Researcher: The target is a bacterial nucleotidyltransferase substrate binding protein of the HI0074 family.

Target sequence: MTTPINTDHLQNTLRALETAYSMYQRAVEEQEPTTQEVLRMAIIKGFELAQEVSFRLIRRRLRDFGYGIRRLEATPVRELLRLAAQHSLLSIPEVERWFTYRDNRNSTAHDYGDAFVQQTLTLLPDFIRDAYALAERLRTGKTIVEDDL

Starting nanobody, numbered sequentially along the chain: QVQLVESGGGLVQTGGSLRLSCAASGRTSSLKIMGWFRQAPGKEREFVSSIMWSSGITFYANSVKGRFTISRDNAKNTVYLQMNSLKAEDTAVYYCAATPSYGSSGHYSGSADYWGQGTQVTVSS

In silico complex, binder last:
């Protein structure tokens, strides 16, 4: 019944994001400003990319529940996340955090100041954890009820 | 497979400190997350702290933030929990846990694949 979903691209993106975050923390400690700037850009791009891949894979999984492809493609991200919760791909607390991730991403597209970068860095550990958890559910076809109980 | 051995528990007064260790052996290269859970008598096991193996990213339960610090020693395949400003409610058996996967429960419930035997921490007033 569950459509096979390849999550390798998402997991590779998350692994790269983890590496960039770790390197950024070190560059701050070592007071290397050029390295910090390069890694900030990599982190912002990786955060945006991992979200896009996640939403695409959620849309693909939701096809298993009878939603038409055109309907899913036309569904805005916030509603997509609510649909994911209805089918136990995300918990309600996770959806609230994904709203925050999505909102920060939109702000990111229009604001590259220090406050923006710091907000992204603040969200990143929770985002990485949540995105890995989602990737595993998508890969295995398991839902939160099966996984959480 | 993976074996986890905890140490460092004991009796300490309120406000005191303890450092727990968890040594991992066996097929440790596949592990993604290591961490600590605790269980007080008559209560459900609860998440305390975890660390992502590759990045060093850490997570803490709200009840221990600012007081506990998780760290790791890559060369020894060992995870540490530094517990400061201990309170009576920190009294519990502390379990080391590890998982090769990032499943949703690995950070917040008892769904880890590997568990240690536990070490008792008792905080007396």

All structures and binding effects here come from computation, not laboratory measurement.

What does M52R+S105G do? The binder's M52, in CDR2, rests against target I128 and R129, while its S105, in CDR3, grazes target D147 and D148.

Modeller: The calculation strongly disfavors it. No reliable pose emerges, so there are no new contacts to describe. Arginine may be a poor neighbor for R129, and glycine may loosen CDR3, but this round cannot separate the two. The starting design remains the parent.

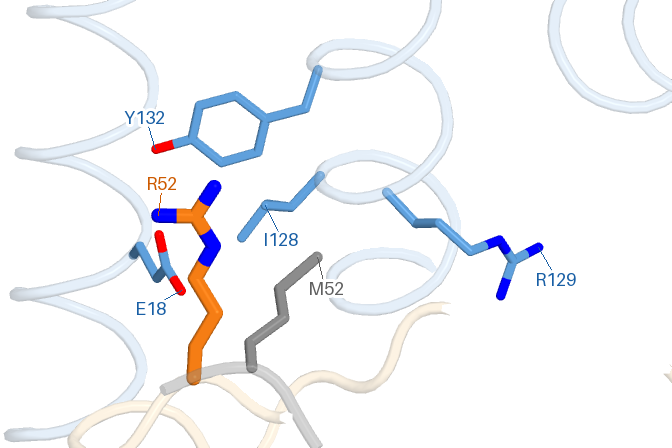
M52R near target E18, I128, R129 and Y132, with the old side chain gray, the new one orange and target residues blue. Each close-up shows one of several predicted models, with close polar atoms joined by dashes; the description keeps to bonds found in a majority of the models.

Researcher: What about S54N+Y108L? S54 in CDR2 brushes target E18, and Y108 in CDR3 lies against target R129 and hydrogen-bonds to it.

Modeller: The modelled interface improves, and this becomes the parent. The pose shifts, N54 lightly touches target E18 and S22, and L108 makes no lasting contact. In this pose the binder's Y102 hydrogen-bonds to E18, and its S104 makes a backbone hydrogen bond with target R137. The repositioning may outweigh the lost tyrosine contact, though neither mutation can take the credit alone.

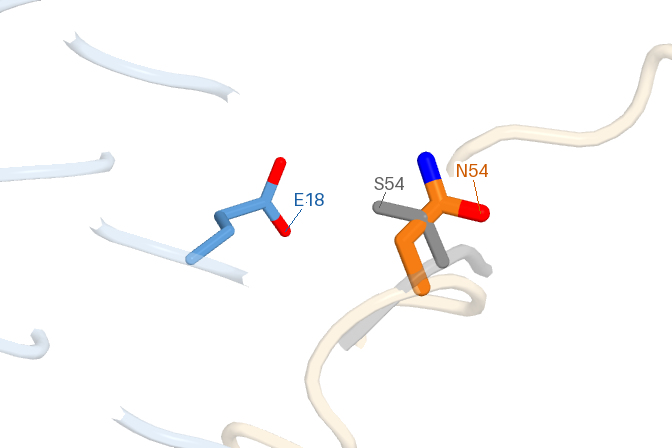
S54N beside target E18.

Researcher: With both carried forward, how does F59Q+S105L fare? F59 in CDR2 covers target P125 and R129, and S105 now skims R129, A133 and R137.

Modeller: It is heavily disfavored, with no dependable placement of the binder. An aromatic ring suits a proline and the long stem of an arginine, and polar glutamine probably replaces it poorly. Leucine at 105 could also crowd the loop.

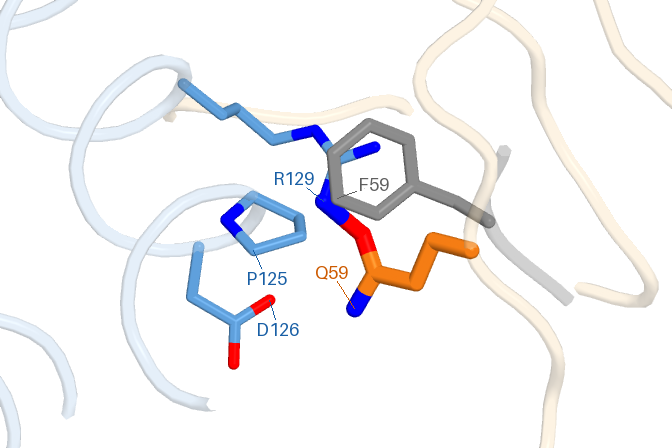
F59Q with target P125, D126 and R129.

Researcher: And N54D+S55T? N54 has its light contact with target E18 and S22, while S55 sits against E18 and hydrogen-bonds to it.

Modeller: The modelled interface deteriorates sharply, and the pose becomes uncertain. Aspartate would bring a negative charge close to E18, a plausible source of repulsion. Threonine keeps a hydroxyl, but its extra methyl might disturb the hydrogen bond.

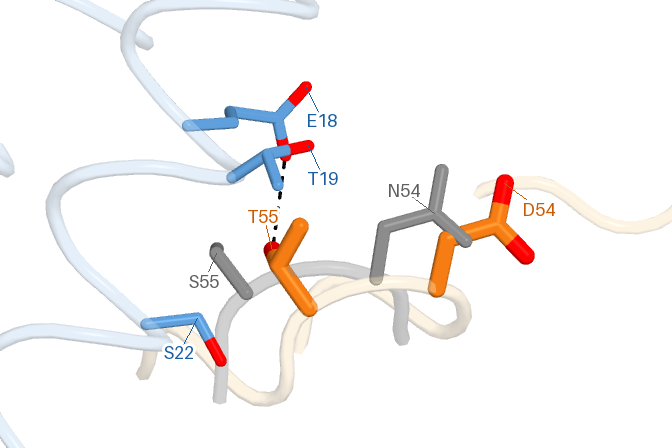
N54D+S55T near target E18, T19 and S22.

Researcher: What happens with S55E+F59E? That changes the serine bonded to target E18 and the ring lying over P125 and R129.

Modeller: The calculation disfavors this by a wide margin and finds no convincing pose. Glutamate at 55 would trade a hydrogen-bond donor for a charge that repels E18. At 59 it could in principle pair with R129, but it gives up the nonpolar ring. Either change could be responsible.

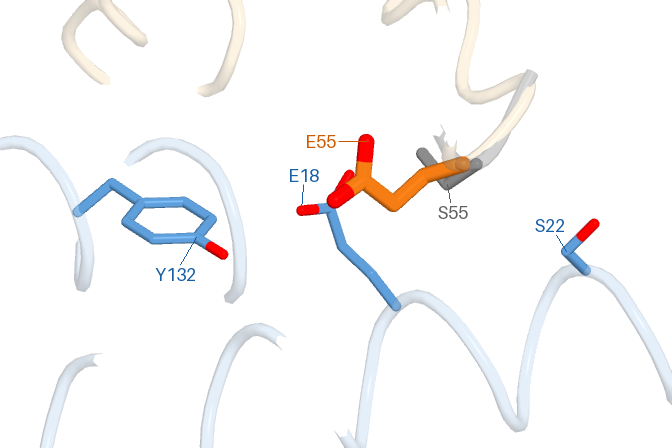
S55E, laid onto the parent's pose, with target E18, S22 and Y132.

Researcher: How about Y102V alone? This CDR3 tyrosine leans on target Y132 and hydrogen-bonds to E18.

Modeller: It is strongly disfavored. V102 still meets Y132 but cannot form the hydrogen bond. The binder's S104 now presses against R137, and its K32, in CDR1, touches Y132 while approaching the like charge of target R15. Tyrosine seems to do double duty, providing a broad ring for Y132 and a hydroxyl that reaches E18.

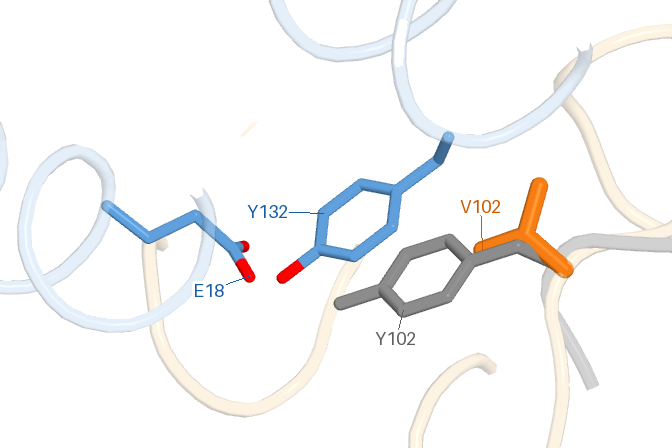
Y102V with target E18 and Y132.

Researcher: What of I57A+S105F? I57 in CDR2 nestles against target Y21 and P125, and S105 has only glancing contact with R129, A133 and R137.

Modeller: The modelled interface deteriorates badly, leaving no trustworthy pose. Alanine is probably too short to cover that nonpolar patch, and phenylalanine may be too large for position 105. Their separate effects are unknown.

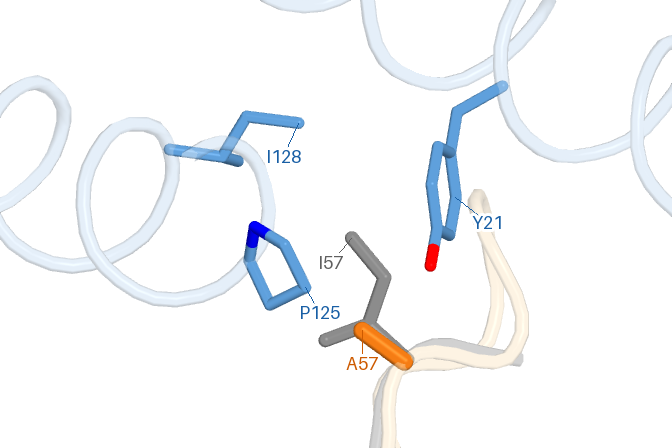
I57A, laid onto the parent's pose, with target Y21, P125 and I128.

Researcher: How does F59Y+G106H do? F59 lies over target P125 and R129, and G106 in CDR3 just reaches R129 and A133.

Modeller: The calculation comes out heavily against it. Y59 keeps the ring's contacts and adds a hydrogen bond to the P125 backbone, and H106 settles against R129. However, the binder's Y102 loses its bond to E18. Perhaps a side chain at 106 disturbs CDR3 enough to outweigh the local gains.

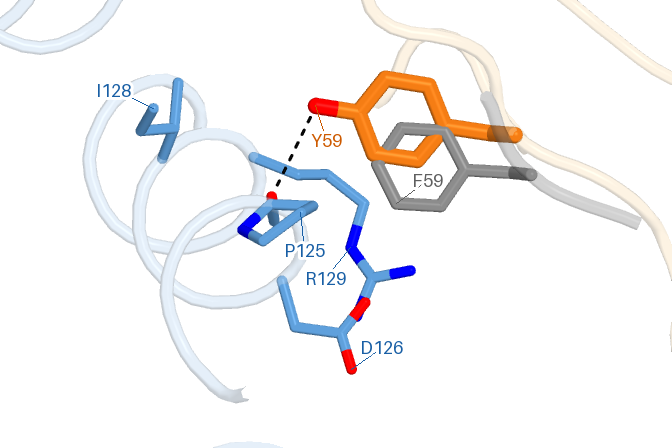
F59Y with target P125, D126, I128 and R129.

Researcher: And F59Y+G103M? F59 has the same contacts, and G103 in CDR3 grazes target Y132, A133 and E136.

Modeller: It is disfavored, though less severely. Y59 again keeps its packing and bonds to the P125 backbone, while M103 only brushes A133. The pose moves, and both the Y102 bond to E18 and the S104 backbone bond to R137 disappear. The loop may need glycine at 103, but F59Y never appears alone, so it could share the blame.

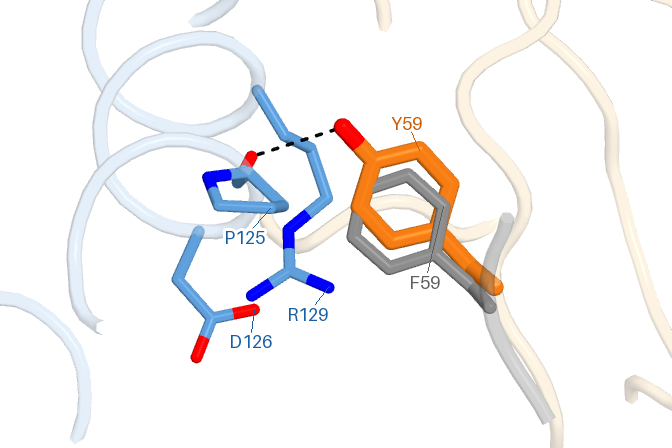
F59Y beside target P125, D126 and R129.

Researcher: What does M52Q+I57L give? M52 contacts target I128 and R129, and I57 contacts Y21 and P125.

Modeller: A large deterioration in the modelled interface, with no well-defined pose. Glutamine is about as long as methionine but polar, which probably suits I128 less well. Leucine remains nonpolar but branches at a different carbon, so it may fit differently.

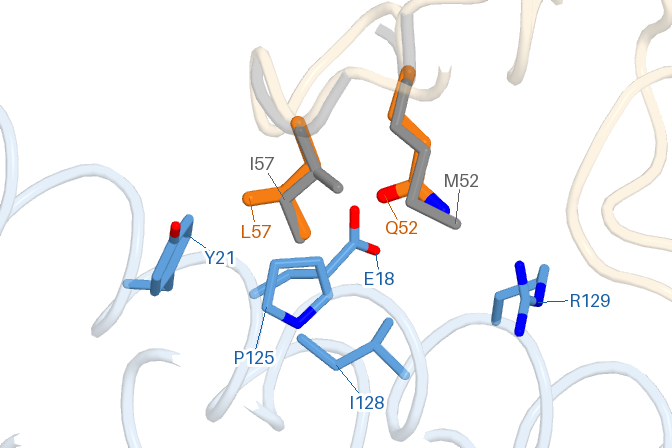
M52Q+I57L, laid onto the parent's pose, with target E18, Y21, P125, I128 and R129.

Researcher: What about M52R by itself, replacing the methionine that rests on target I128 and R129?

Modeller: It is disfavored by the calculation. In a shifted pose, R52 lies against E18 and Y132, forming a salt bridge with the former and a hydrogen bond with the latter. The binder's I57 gains contact with E18 and I128. Its Y102 leaves E18 and Y132 for R15, and S104 loses its backbone bond to R137. Arginine appears to take over Y102's partners while abandoning the methionine's, so the salt bridge comes at too high a price.

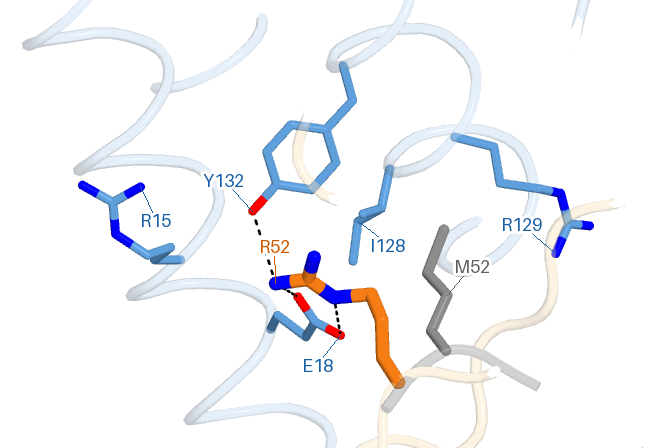
M52R with target R15, E18, I128, R129 and Y132.

Researcher: How does G106I fare? The glycine makes only faint contact with target R129 and A133.

Modeller: The modelled interface deteriorates greatly. I106 finds no stable partner, and the binder shifts. Its M52 trades R129 for Y132, and its S109 touches and hydrogen-bonds to target D148, but the Y102 bond to E18 and the S104 backbone bond to R137 are gone. Glycine may allow a tight approach or a backbone shape that isoleucine cannot match.

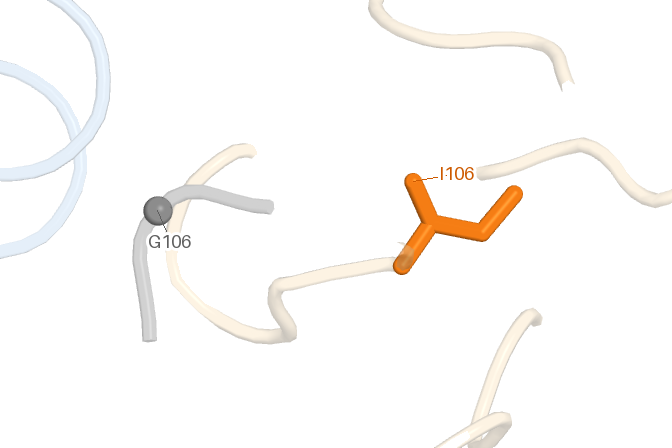
G106I, with the parent laid onto the new pose and no target residue close enough to draw.

Researcher: And S104D+G106H? S104 makes the backbone hydrogen bond with target R137, and G106 skims R129 and A133.

Modeller: That pair is strongly disfavored. The pose changes, placing D104 near the like charge of target E146, while H106 only grazes R129. The binder's M52 again swaps R129 for Y132 and its S55 gains a backbone bond with S22, but Y102 lets go of E18. Charge repulsion and the loss of glycine could both contribute.

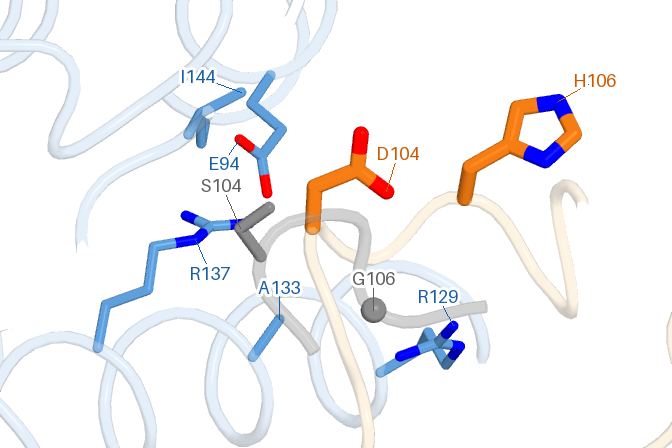
S104D+G106H, with the parent laid onto the new pose, near target E94, R129, A133, R137 and I144.

Researcher: What about G106W, at that same glycine beside target R129 and A133?

Modeller: The calculation disfavors it. W106 makes no persistent contact, the pose shifts, and M52 picks up Y132. Once more the binder loses the Y102 bond to E18 and the S104 backbone bond to R137. Tryptophan costs less than the smaller isoleucine, which the contacts don't explain, so losing glycine may matter more than the size of its replacement.

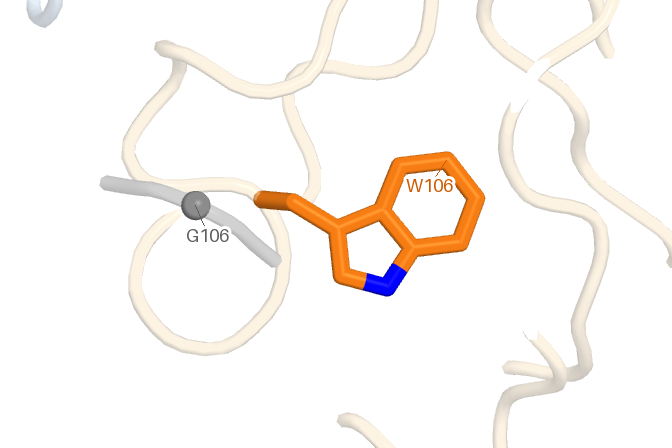
G106W, with the parent laid onto the new pose and no target residue near enough to show.

Researcher: What does N54L do? N54 lightly touches target E18 and S22.

Modeller: It is favored by the calculation and becomes the parent. L54 fits against target R15 and E18, and the binder's S55 adds a backbone hydrogen bond with E18. Although R15 and E18 are charged, their side chains have nonpolar stems, which leucine can plausibly cover. That seems to outweigh the binder's K32 coming near the like charge of R15.

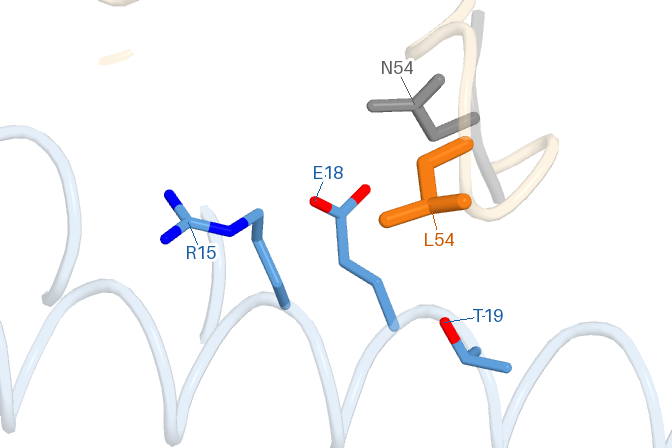
N54L with target R15, E18 and T19.

Researcher: Which design is best overall?

Modeller: The one from that round, carrying S54L+Y108L relative to the start. Its predicted binding is far better than the starting design's, though confidence in the modelled interface is only moderate.

Final sequence: QVQLVESGGGLVQTGGSLRLSCAASGRTSSLKIMGWFRQAPGKEREFVSSIMWLSGITFYANSVKGRFTISRDNAKNTVYLQMNSLKAEDTAVYYCAATPSYGSSGHLSGSADYWGQGTQVTVSS

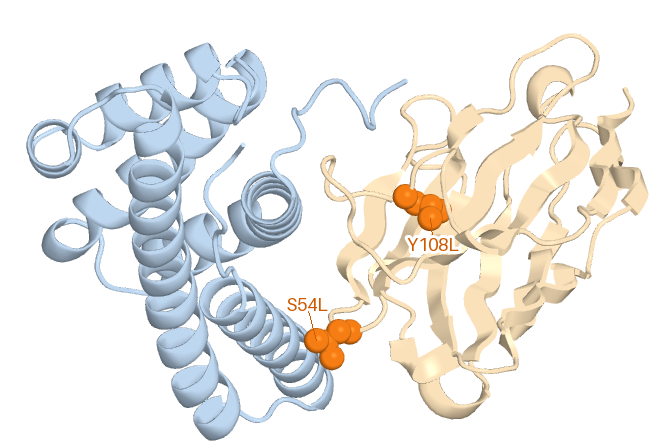
The final complex, with the target pale blue, the binder pale orange and side chains that differ from the start as orange spheres.

Researcher: What does this target want from a binder?

Modeller: The predictions favor nonpolar CDR2 side chains against the target's helices: M52 on I128 and R129, L54 on R15 and E18, I57 on Y21, P125 and I128, and F59 on R129. They also favor hydrogen-bond donors around target E18, supplied by S55 and by Y102, whose ring meets Y132. At 104 they favor a small, neutral polar residue, with serine bonding to D147 and making backbone bonds with R137 and D147. The evidence is clearest at 52, 54, 102 and 106, where single mutations isolate the effect.

They argue against arginine at 52, valine at 102 and replacing G106. More tentatively, since these mutations come in pairs, they discourage acidic residues at 54, 55 and 104, bulk at 103 and 105, and smaller or more polar residues at 57 and 59. Above all, they disfavor gaining a new contact at the expense of Y102's hydrogen bond with target E18.